Scientist: The target is a lipocalin from Maritimibacter, possibly a single domain of it: MKRLFILAFALVLASCASKPAGYRDASVPMQAVVGFQPELAARLWDEVAAIGRQPGGQWLMVLSGGAVLNVTAPGITGQMSPMGPGRLSLNGREVRVLWVDTAYRTLVLAAVDGTFATVLNDGPDLPADRAQVVREILDWNGFDLNQLR

The starting minibinder is: MNKVVVAYRDKEGRRRAIEIAEIDEDDLSDEEIEEIKEEYESEGLRPIAIFIVSDGKAKVVQRFERNQ

Backbone model:
């Protein structure tokens, strides 16, 4: 009965409504790129798309000792410290690398709590083929693509 | 202490960023800016911008490239 599936889905949404708002289906496992190398992400990034935040600014990532990245971005500042392969702690929040291309020209980061995702690129224009990959990666990791800006 | 960060293009054209110093000041002189620029260019690198970072905020002290 479709009403029963809707009610079960609504109960899940009601449970999420008792928590801070998120843009991600928490029942979907979030992946992390095992081979992420923080030193290759130490660069000036353009934020070309985002969920849960306004894109269009820049993220400055600077390597600090021991594979820690100091991050300066609009509304987000702090250290990204390794928690495991492709898993980082940013201001006490777990952030995962969902995807990075082989040349480290495009990087997708997302908060495990679903409060944001960001698409970082070497330059303001993301090529269409990588843009499609990014959308598929975000969708596969449970994000609502209607919130992608 | 304020961090001096240089963003630059490496020899492969990728944008990189590195902290090069910690200073008490919140700005750099024109001479200091020129010295940084010349050091990077002498190594075959292309400087993009110099930032001073304090309390999690980045102040652009010099931009050599426009936003691309």
């Amino acid at each position: 009965m479709k009403r029963l599936f809707i009610l079960a889905f609504a109960l899940v949404l009601a449970s999420c409504a008792s928590k801070p708002a998120g843009y991600r289906d928490a029942s979907v496992p979030m992946q992390a790129v095992v081979g992420f190398q923080p030193e290759l992400a130490a660069r000036l990034w353009d934020e070309v798309a985002a969920i849960g935040r306004q894109p269009g600014g820049q993220w400055l990532m600077v390597l600090s000792g021991g594979a820690v990245l100091n991050v300066t971005a609009p509304g987000i500042t702090g250290q990204m410290s390794p928690m495991g392969p492709g898993r980082l702690s940013l201001n006490g929040r777990e952030v995962r690398v969902l995807w990075v291309d082989t040349a480290y020209r495009t990087l997708v980061l997302a908060a495990v709590d679903g409060t944001f995702a960001t698409v970082l690129n070497d330059g303001p224009d993301l090529p269409a083929d990588r843009a499609q990959v990014v959308r598929e990666i975000l969708d596969w990791n449970g994000f609502d693509l209607n919130q992608l800006r | 202490m304020n961090k001096v960060v240089v963003a630059y293009r490496d020899k492969e054209g990728r944008r990189r960023a590195i902290e090069i110093a910690e200073i008490d000041e919140d700005d750099l002189s024109d001479e200091e800016i020129e010295e940084i620029k010349e050091e990077y260019e002498s190594e075959g690198l292309r400087p993009i911008a110099i930032f001073i970072v304090s309390d999690g905020k980045a102040k652009v002290v010099q931009r050599f490239e426009r936003n691309q």

Colleague: All the structures and binding effects we discuss are model predictions, not experimental measurements.

Scientist: The first step is R16K, on the binder's second strand. R16 hydrogen-bonds to the backbone of target E39, L40 and A42, and lies near target R43. What happens?

Colleague: It ranks higher, so K16 enters the baseline. The lysine only grazes target A42, R43 and L44, but binder R14 now rests against R43, and binder R15 gains backbone hydrogen bonds with L44 and D122. Easing the crowding of positive charge near R43 may let the strand settle more closely.

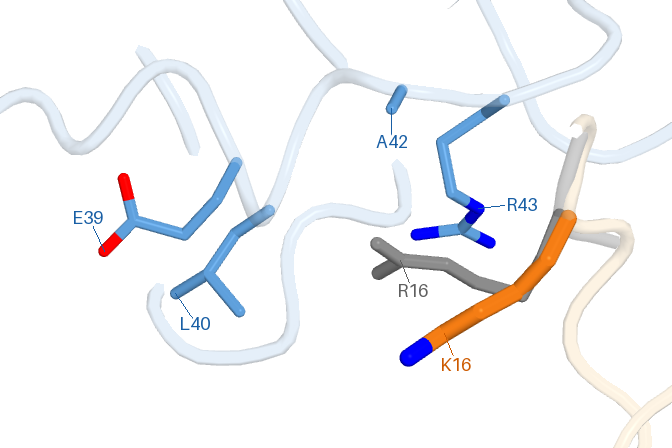
R16K beside target E39, L40, A42 and R43, with the old side chain gray, the new one orange and target residues blue. The close-ups each come from a single predicted structure, whose polar contacts are dashed; the text goes by what most predictions agree on, which may be fewer bonds.

Scientist: Next is F51I, on the third strand, where the phenylalanine lies against target L44 and L60.

Colleague: That ranks lower, and the baseline stays. The variant has no reliable placement on the target. Isoleucine is also hydrophobic, but it is shorter and branches near the backbone, so it may fail to reach across those leucines.

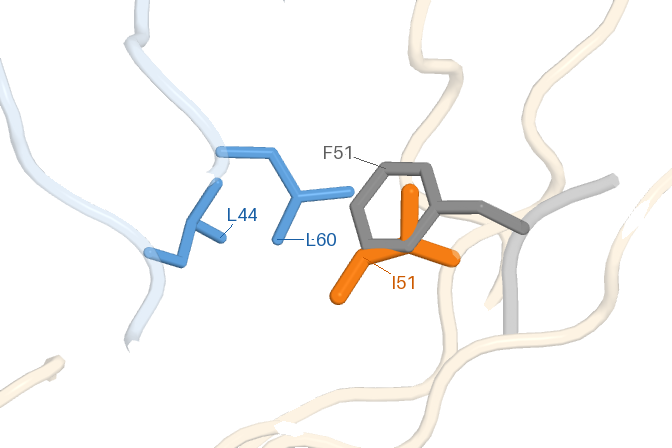
F51I with target L44 and L60.

Scientist: What about R14K with A17L, both on the second strand? R14 contacts target R43, while A17 pairs its backbone with target A42 and sits against R43.

Colleague: The pair is computed to be strongly unfavorable and is dropped. No dependable complex emerges. Leucine could be too bulky where the backbones meet, but I can't separate that from the loss of R14.

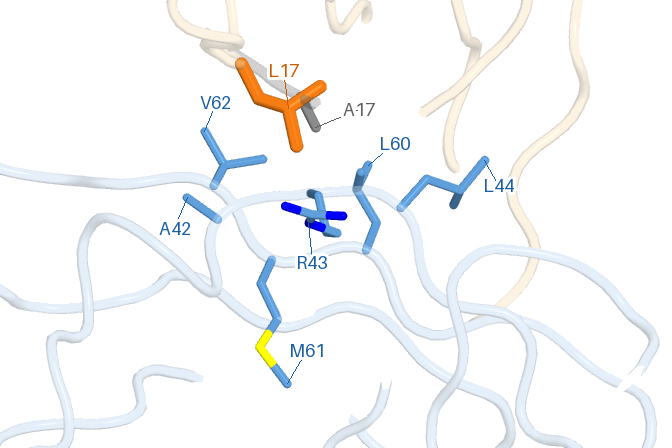
A17L among target A42, R43, L44, L60, M61 and V62.

Scientist: On the first strand, A7 touches target L44. How does A7Q fare?

Colleague: It ranks far lower, so alanine stays. The binding arrangement becomes uncertain. My inference is that a longer, polar side chain fits poorly in a space against leucine that a methyl group fills.

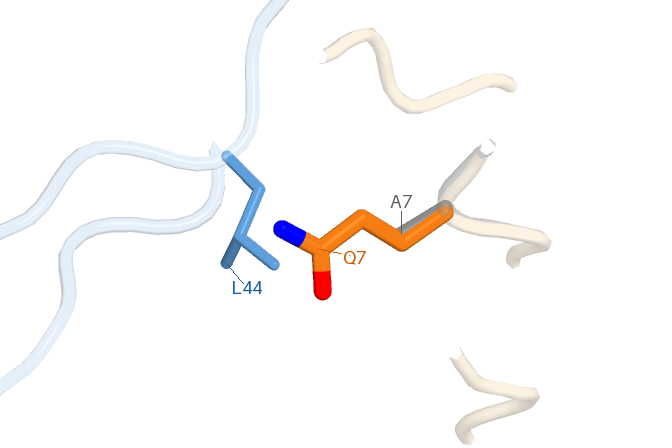
A7Q near target L44, with the variant superimposed on the earlier design's pose.

Scientist: Now R15L. This second-strand arginine forms salt bridges with target D46 and D122, lies against L44 and D122, and makes hydrogen bonds involving the backbone at R43, L44 and D122.

Colleague: The mutation is computed to be strongly unfavorable and isn't kept. The model cannot place this variant with confidence. Leucine has no side-chain hydrogen-bond donor, which probably matters beside exposed target backbone.

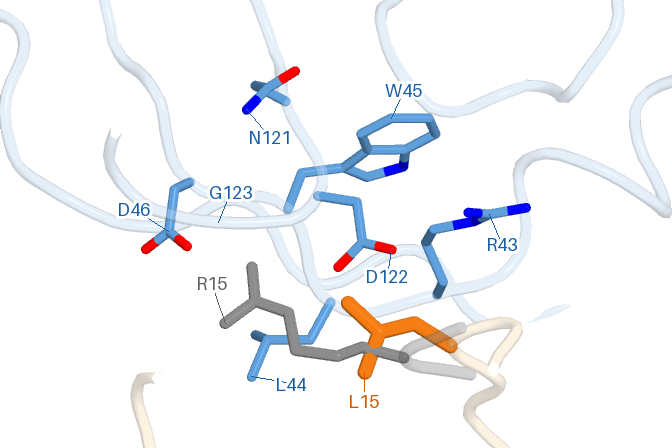
R15L with target R43, L44, D46, N121 and D122.

Scientist: Back at the alanine touching target L44, what does A7E do?

Colleague: It ranks lower, again without a trustworthy pose, and the baseline is unchanged. Glutamate and glutamine both fare poorly, so negative charge alone is unlikely to explain it. Their shared length and polarity are better suspects.

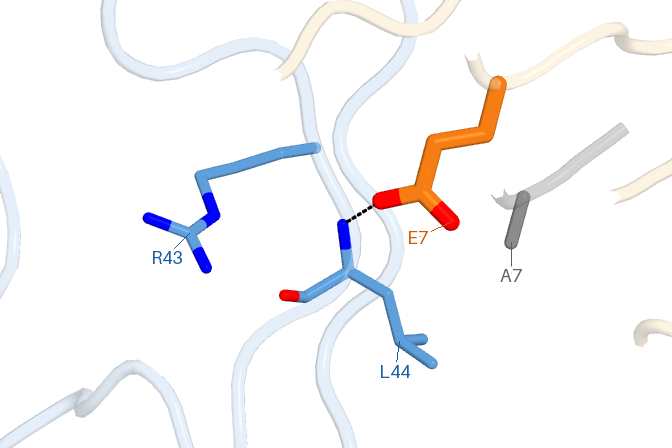
A7E beside target R43 and L44.

Scientist: And R15K? It keeps a positive charge where arginine bridges to target D46 and D122 and bonds to the L44 backbone.

Colleague: This ranks far lower, and R15 remains. There is no convincing docked structure to inspect. Charge alone seems insufficient here, and lysine's flexible amine may not reproduce the hydrogen-bond geometry of arginine's flat tip.

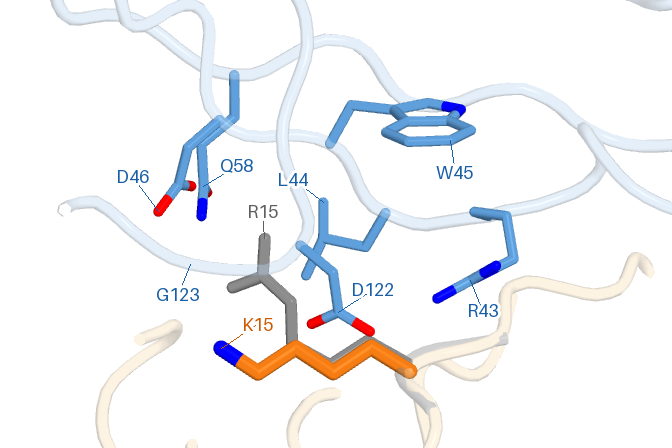
R15K, overlaid on the earlier design's pose, with target R43, L44, D46 and D122.

Scientist: The next step combines R15Q and I18V on the second strand. R15 has those same salt bridges and backbone bonds, while I18 only brushes target V62.

Colleague: Together they rank far higher, and both join the baseline. Q15 lies against target R43 and L44 and keeps a hydrogen bond to the L44 backbone, though the salt bridges are gone. V18 still just brushes V62. Elsewhere, binder A58 meets target T72 and binder R9 approaches the like-charged R43, while A7 loses its contact with L44 and R14 its contact with R43.

So the R15 salt bridges are dispensable in this setting. Glutamine's flat, neutral amide may supply a well-aimed hydrogen bond without adding charge beside R43, but neither mutation can take the credit alone.

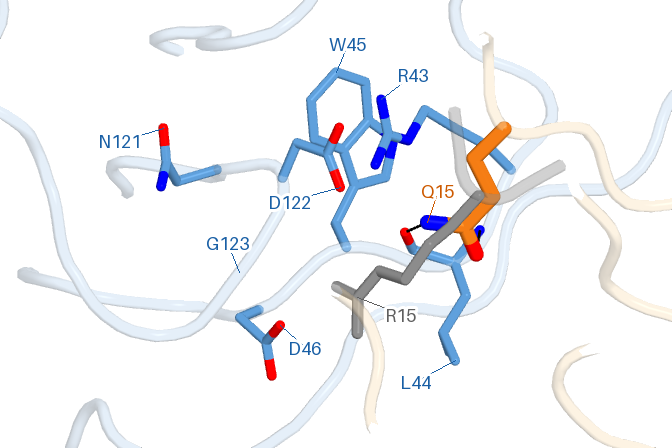
R15Q with target R43, L44, D46, N121 and D122.

Scientist: What about A17D with R63Q? A17 pairs with the target A42 backbone and touches R43. R63, on the fourth strand, has only glancing contact with target L44 and Q58.

Colleague: The combination is computed to be strongly unfavorable, so neither is carried forward. The pose is too uncertain to read. Aspartate might seem a partner for R43, yet it could disturb the close backbone pairing. R63Q may also contribute.

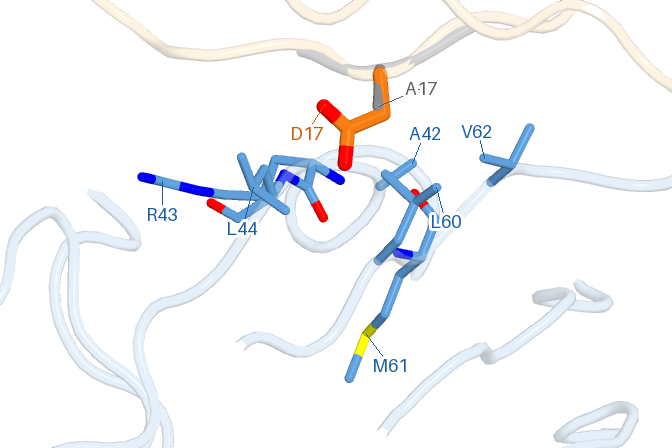
A17D placed on the earlier design's pose, near target A42, R43, L44, L60 and V62.

Scientist: Then there is E39D in the binder's helix, where the glutamate has no consistent contact with the target.

Colleague: It ranks about the same and isn't adopted. Aspartate also stays clear of the target. Binder A7 regains contact with target L44, with no evident benefit. A conservative swap away from the interface plausibly has little to change.

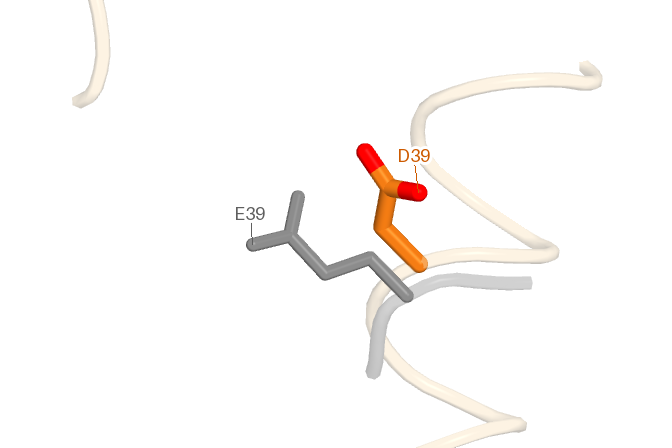
Binder mutation E39D, with no target residue near enough to draw.

Scientist: How about R63W, replacing the fourth-strand arginine that skims target L44 and Q58?

Colleague: That is computed to be favorable, and W63 becomes part of the baseline. Tryptophan makes firm contact with both L44 and Q58. Its broad ring probably covers that surface better than a flexible, charged chain, enough to outweigh the loss of binder A58's contact with target T72 and binder N67's hydrogen bond to target D46.

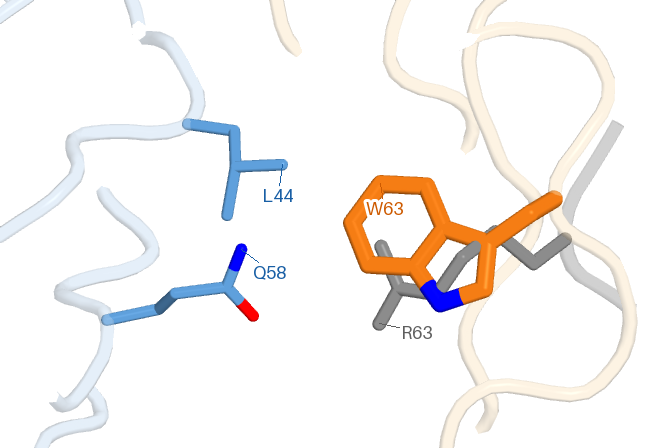
R63W against target L44 and Q58.

Scientist: Next come F51M and K57R together. F51 rests on target L44 and L60, and K57, on the fourth strand, just reaches target T72.

Colleague: The ranking is essentially unchanged, so the baseline stands. M51 keeps both leucine contacts, and R57 is as marginal as the lysine. Methionine's long, unbranched chain may reach where isoleucine cannot, although the baseline differs and a second mutation is present.

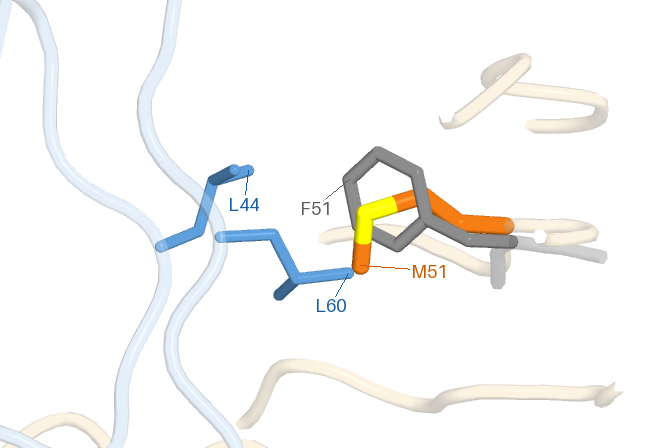
F51M with target L44 and L60.

Scientist: What does Q15Y do? The glutamine sits against target R43 and L44 and hydrogen-bonds to the L44 backbone.

Colleague: It ranks far lower, and we keep Q15. No well-defined complex is predicted. Tyrosine can donate a hydrogen bond, but its rigid ring probably puts the donor in the wrong place. Since V18 is present in both designs, the residue at 15 clearly matters to the prediction.

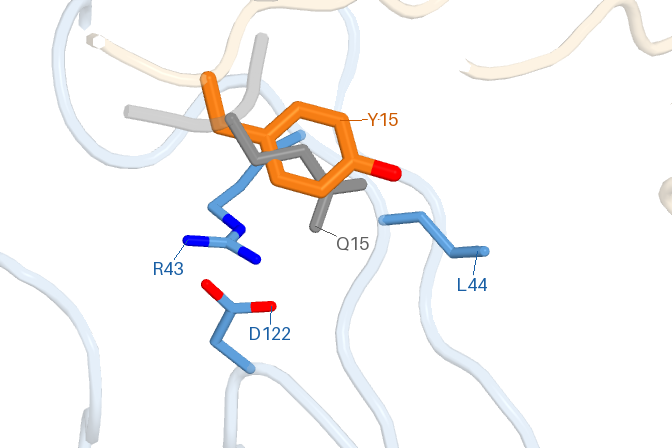
Q15Y near target R43, L44 and D122.

Scientist: In this baseline, binder R14 only lightly touches target L40, T102, A103 and Y104. What happens with R14N?

Colleague: It is computed to be neutral, and R14 stays. Asparagine makes just a faint contact with target R43, and binder A58 returns to target T72. The arginine appears to contribute little now.

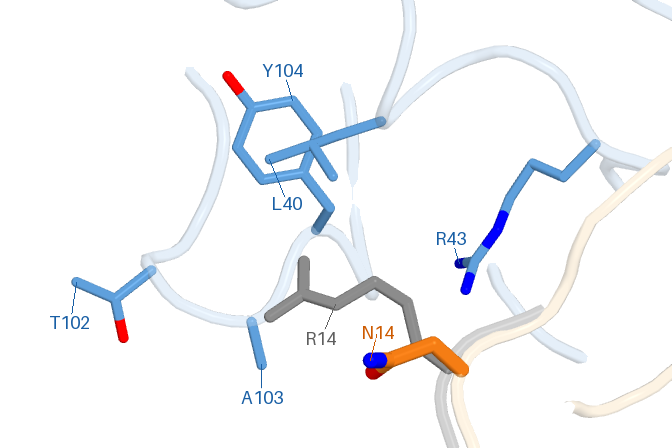
R14N with target L40, R43, T102, A103 and Y104.

Scientist: And R14Y with K57E? R14 has those light contacts around target A103, and K57 grazes target T72.

Colleague: The pair ranks level with the baseline and isn't retained. Y14 settles against A103, while E57 still only grazes T72. Even an added ring contact and a charge reversal leave the ranking where it is, which suggests both positions are peripheral.

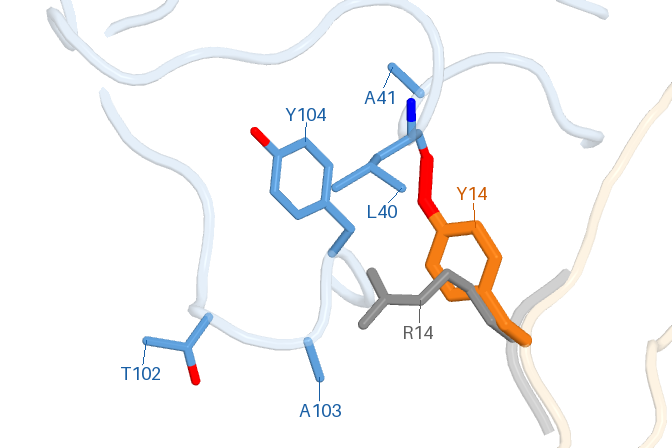
R14Y beside target L40, A41, T102, A103 and Y104.

Scientist: What about K3R on the first strand, where lysine makes passing contact with target N70?

Colleague: There is no appreciable change in rank, so K3 remains. Arginine touches N70 just as lightly, and binder A58 again meets target T72. That contact comes and goes without tracking the outcome, so it probably counts for little.

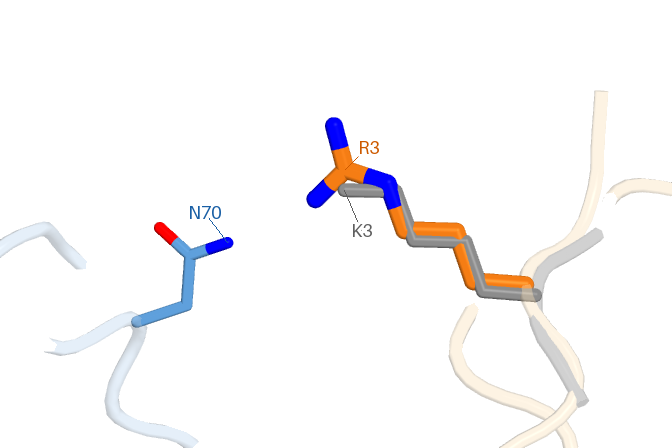
K3R near target N70.

Scientist: How does R14F fare, replacing the arginine that skirts target L40, T102, A103 and Y104?

Colleague: It too is computed to be neutral and is left out. Phenylalanine only brushes A103. Charged, polar and aromatic residues rank alike here, as expected for a position at the rim.

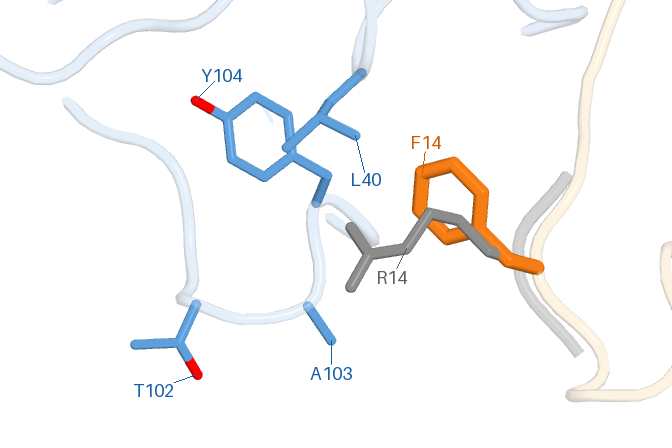
R14F with target L40, T102, A103 and Y104.

Scientist: Which design comes out best overall?

Colleague: The one carrying R15Q, R16K, I18V and R63W. It ranks far higher than the start, and its interface is predicted with confidence: MNKVVVAYRDKEGRQKAVEIAEIDEDDLSDEEIEEIKEEYESEGLRPIAIFIVSDGKAKVVQWFERNQ

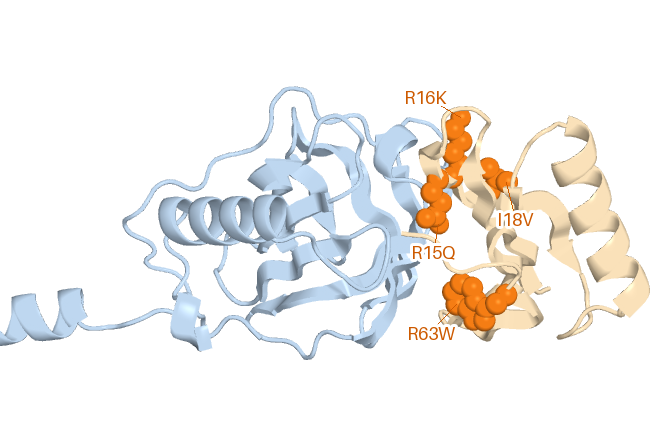
The final complex, with the target pale blue, the binder pale orange and side chains that differ from the start as orange spheres.

Scientist: So what does this target want from a binder?

Colleague: The predictions favor nonpolar cover over the target's strand surface: binder V5 on L60 and V62, F51 on L44 and L60, and W63 on L44 and Q58. Position 51 appears to need reach, from phenylalanine or methionine, and position 63 suits a broad aromatic ring.

Alongside that patch, they favor a close fit to target A42, R43 and L44. Binder A17 pairs with the A42 backbone, and Q15, introduced together with V18, hydrogen-bonds to the L44 backbone. Lysine is preferred to arginine at 16. The final model also has a salt bridge from binder R9 to target D122, despite R43 nearby, and a backbone hydrogen bond from binder G56 to target T77, though no step tests either.

The predictions argue against leucine, lysine or tyrosine at 15, long polar side chains at 7, and isoleucine at 51. Keeping alanine at 17 looks prudent, although its replacements only appear in paired mutations. Binder positions 3, 14, 39 and 57 tolerate the changes tried on the later baselines, with no gain in predicted binding.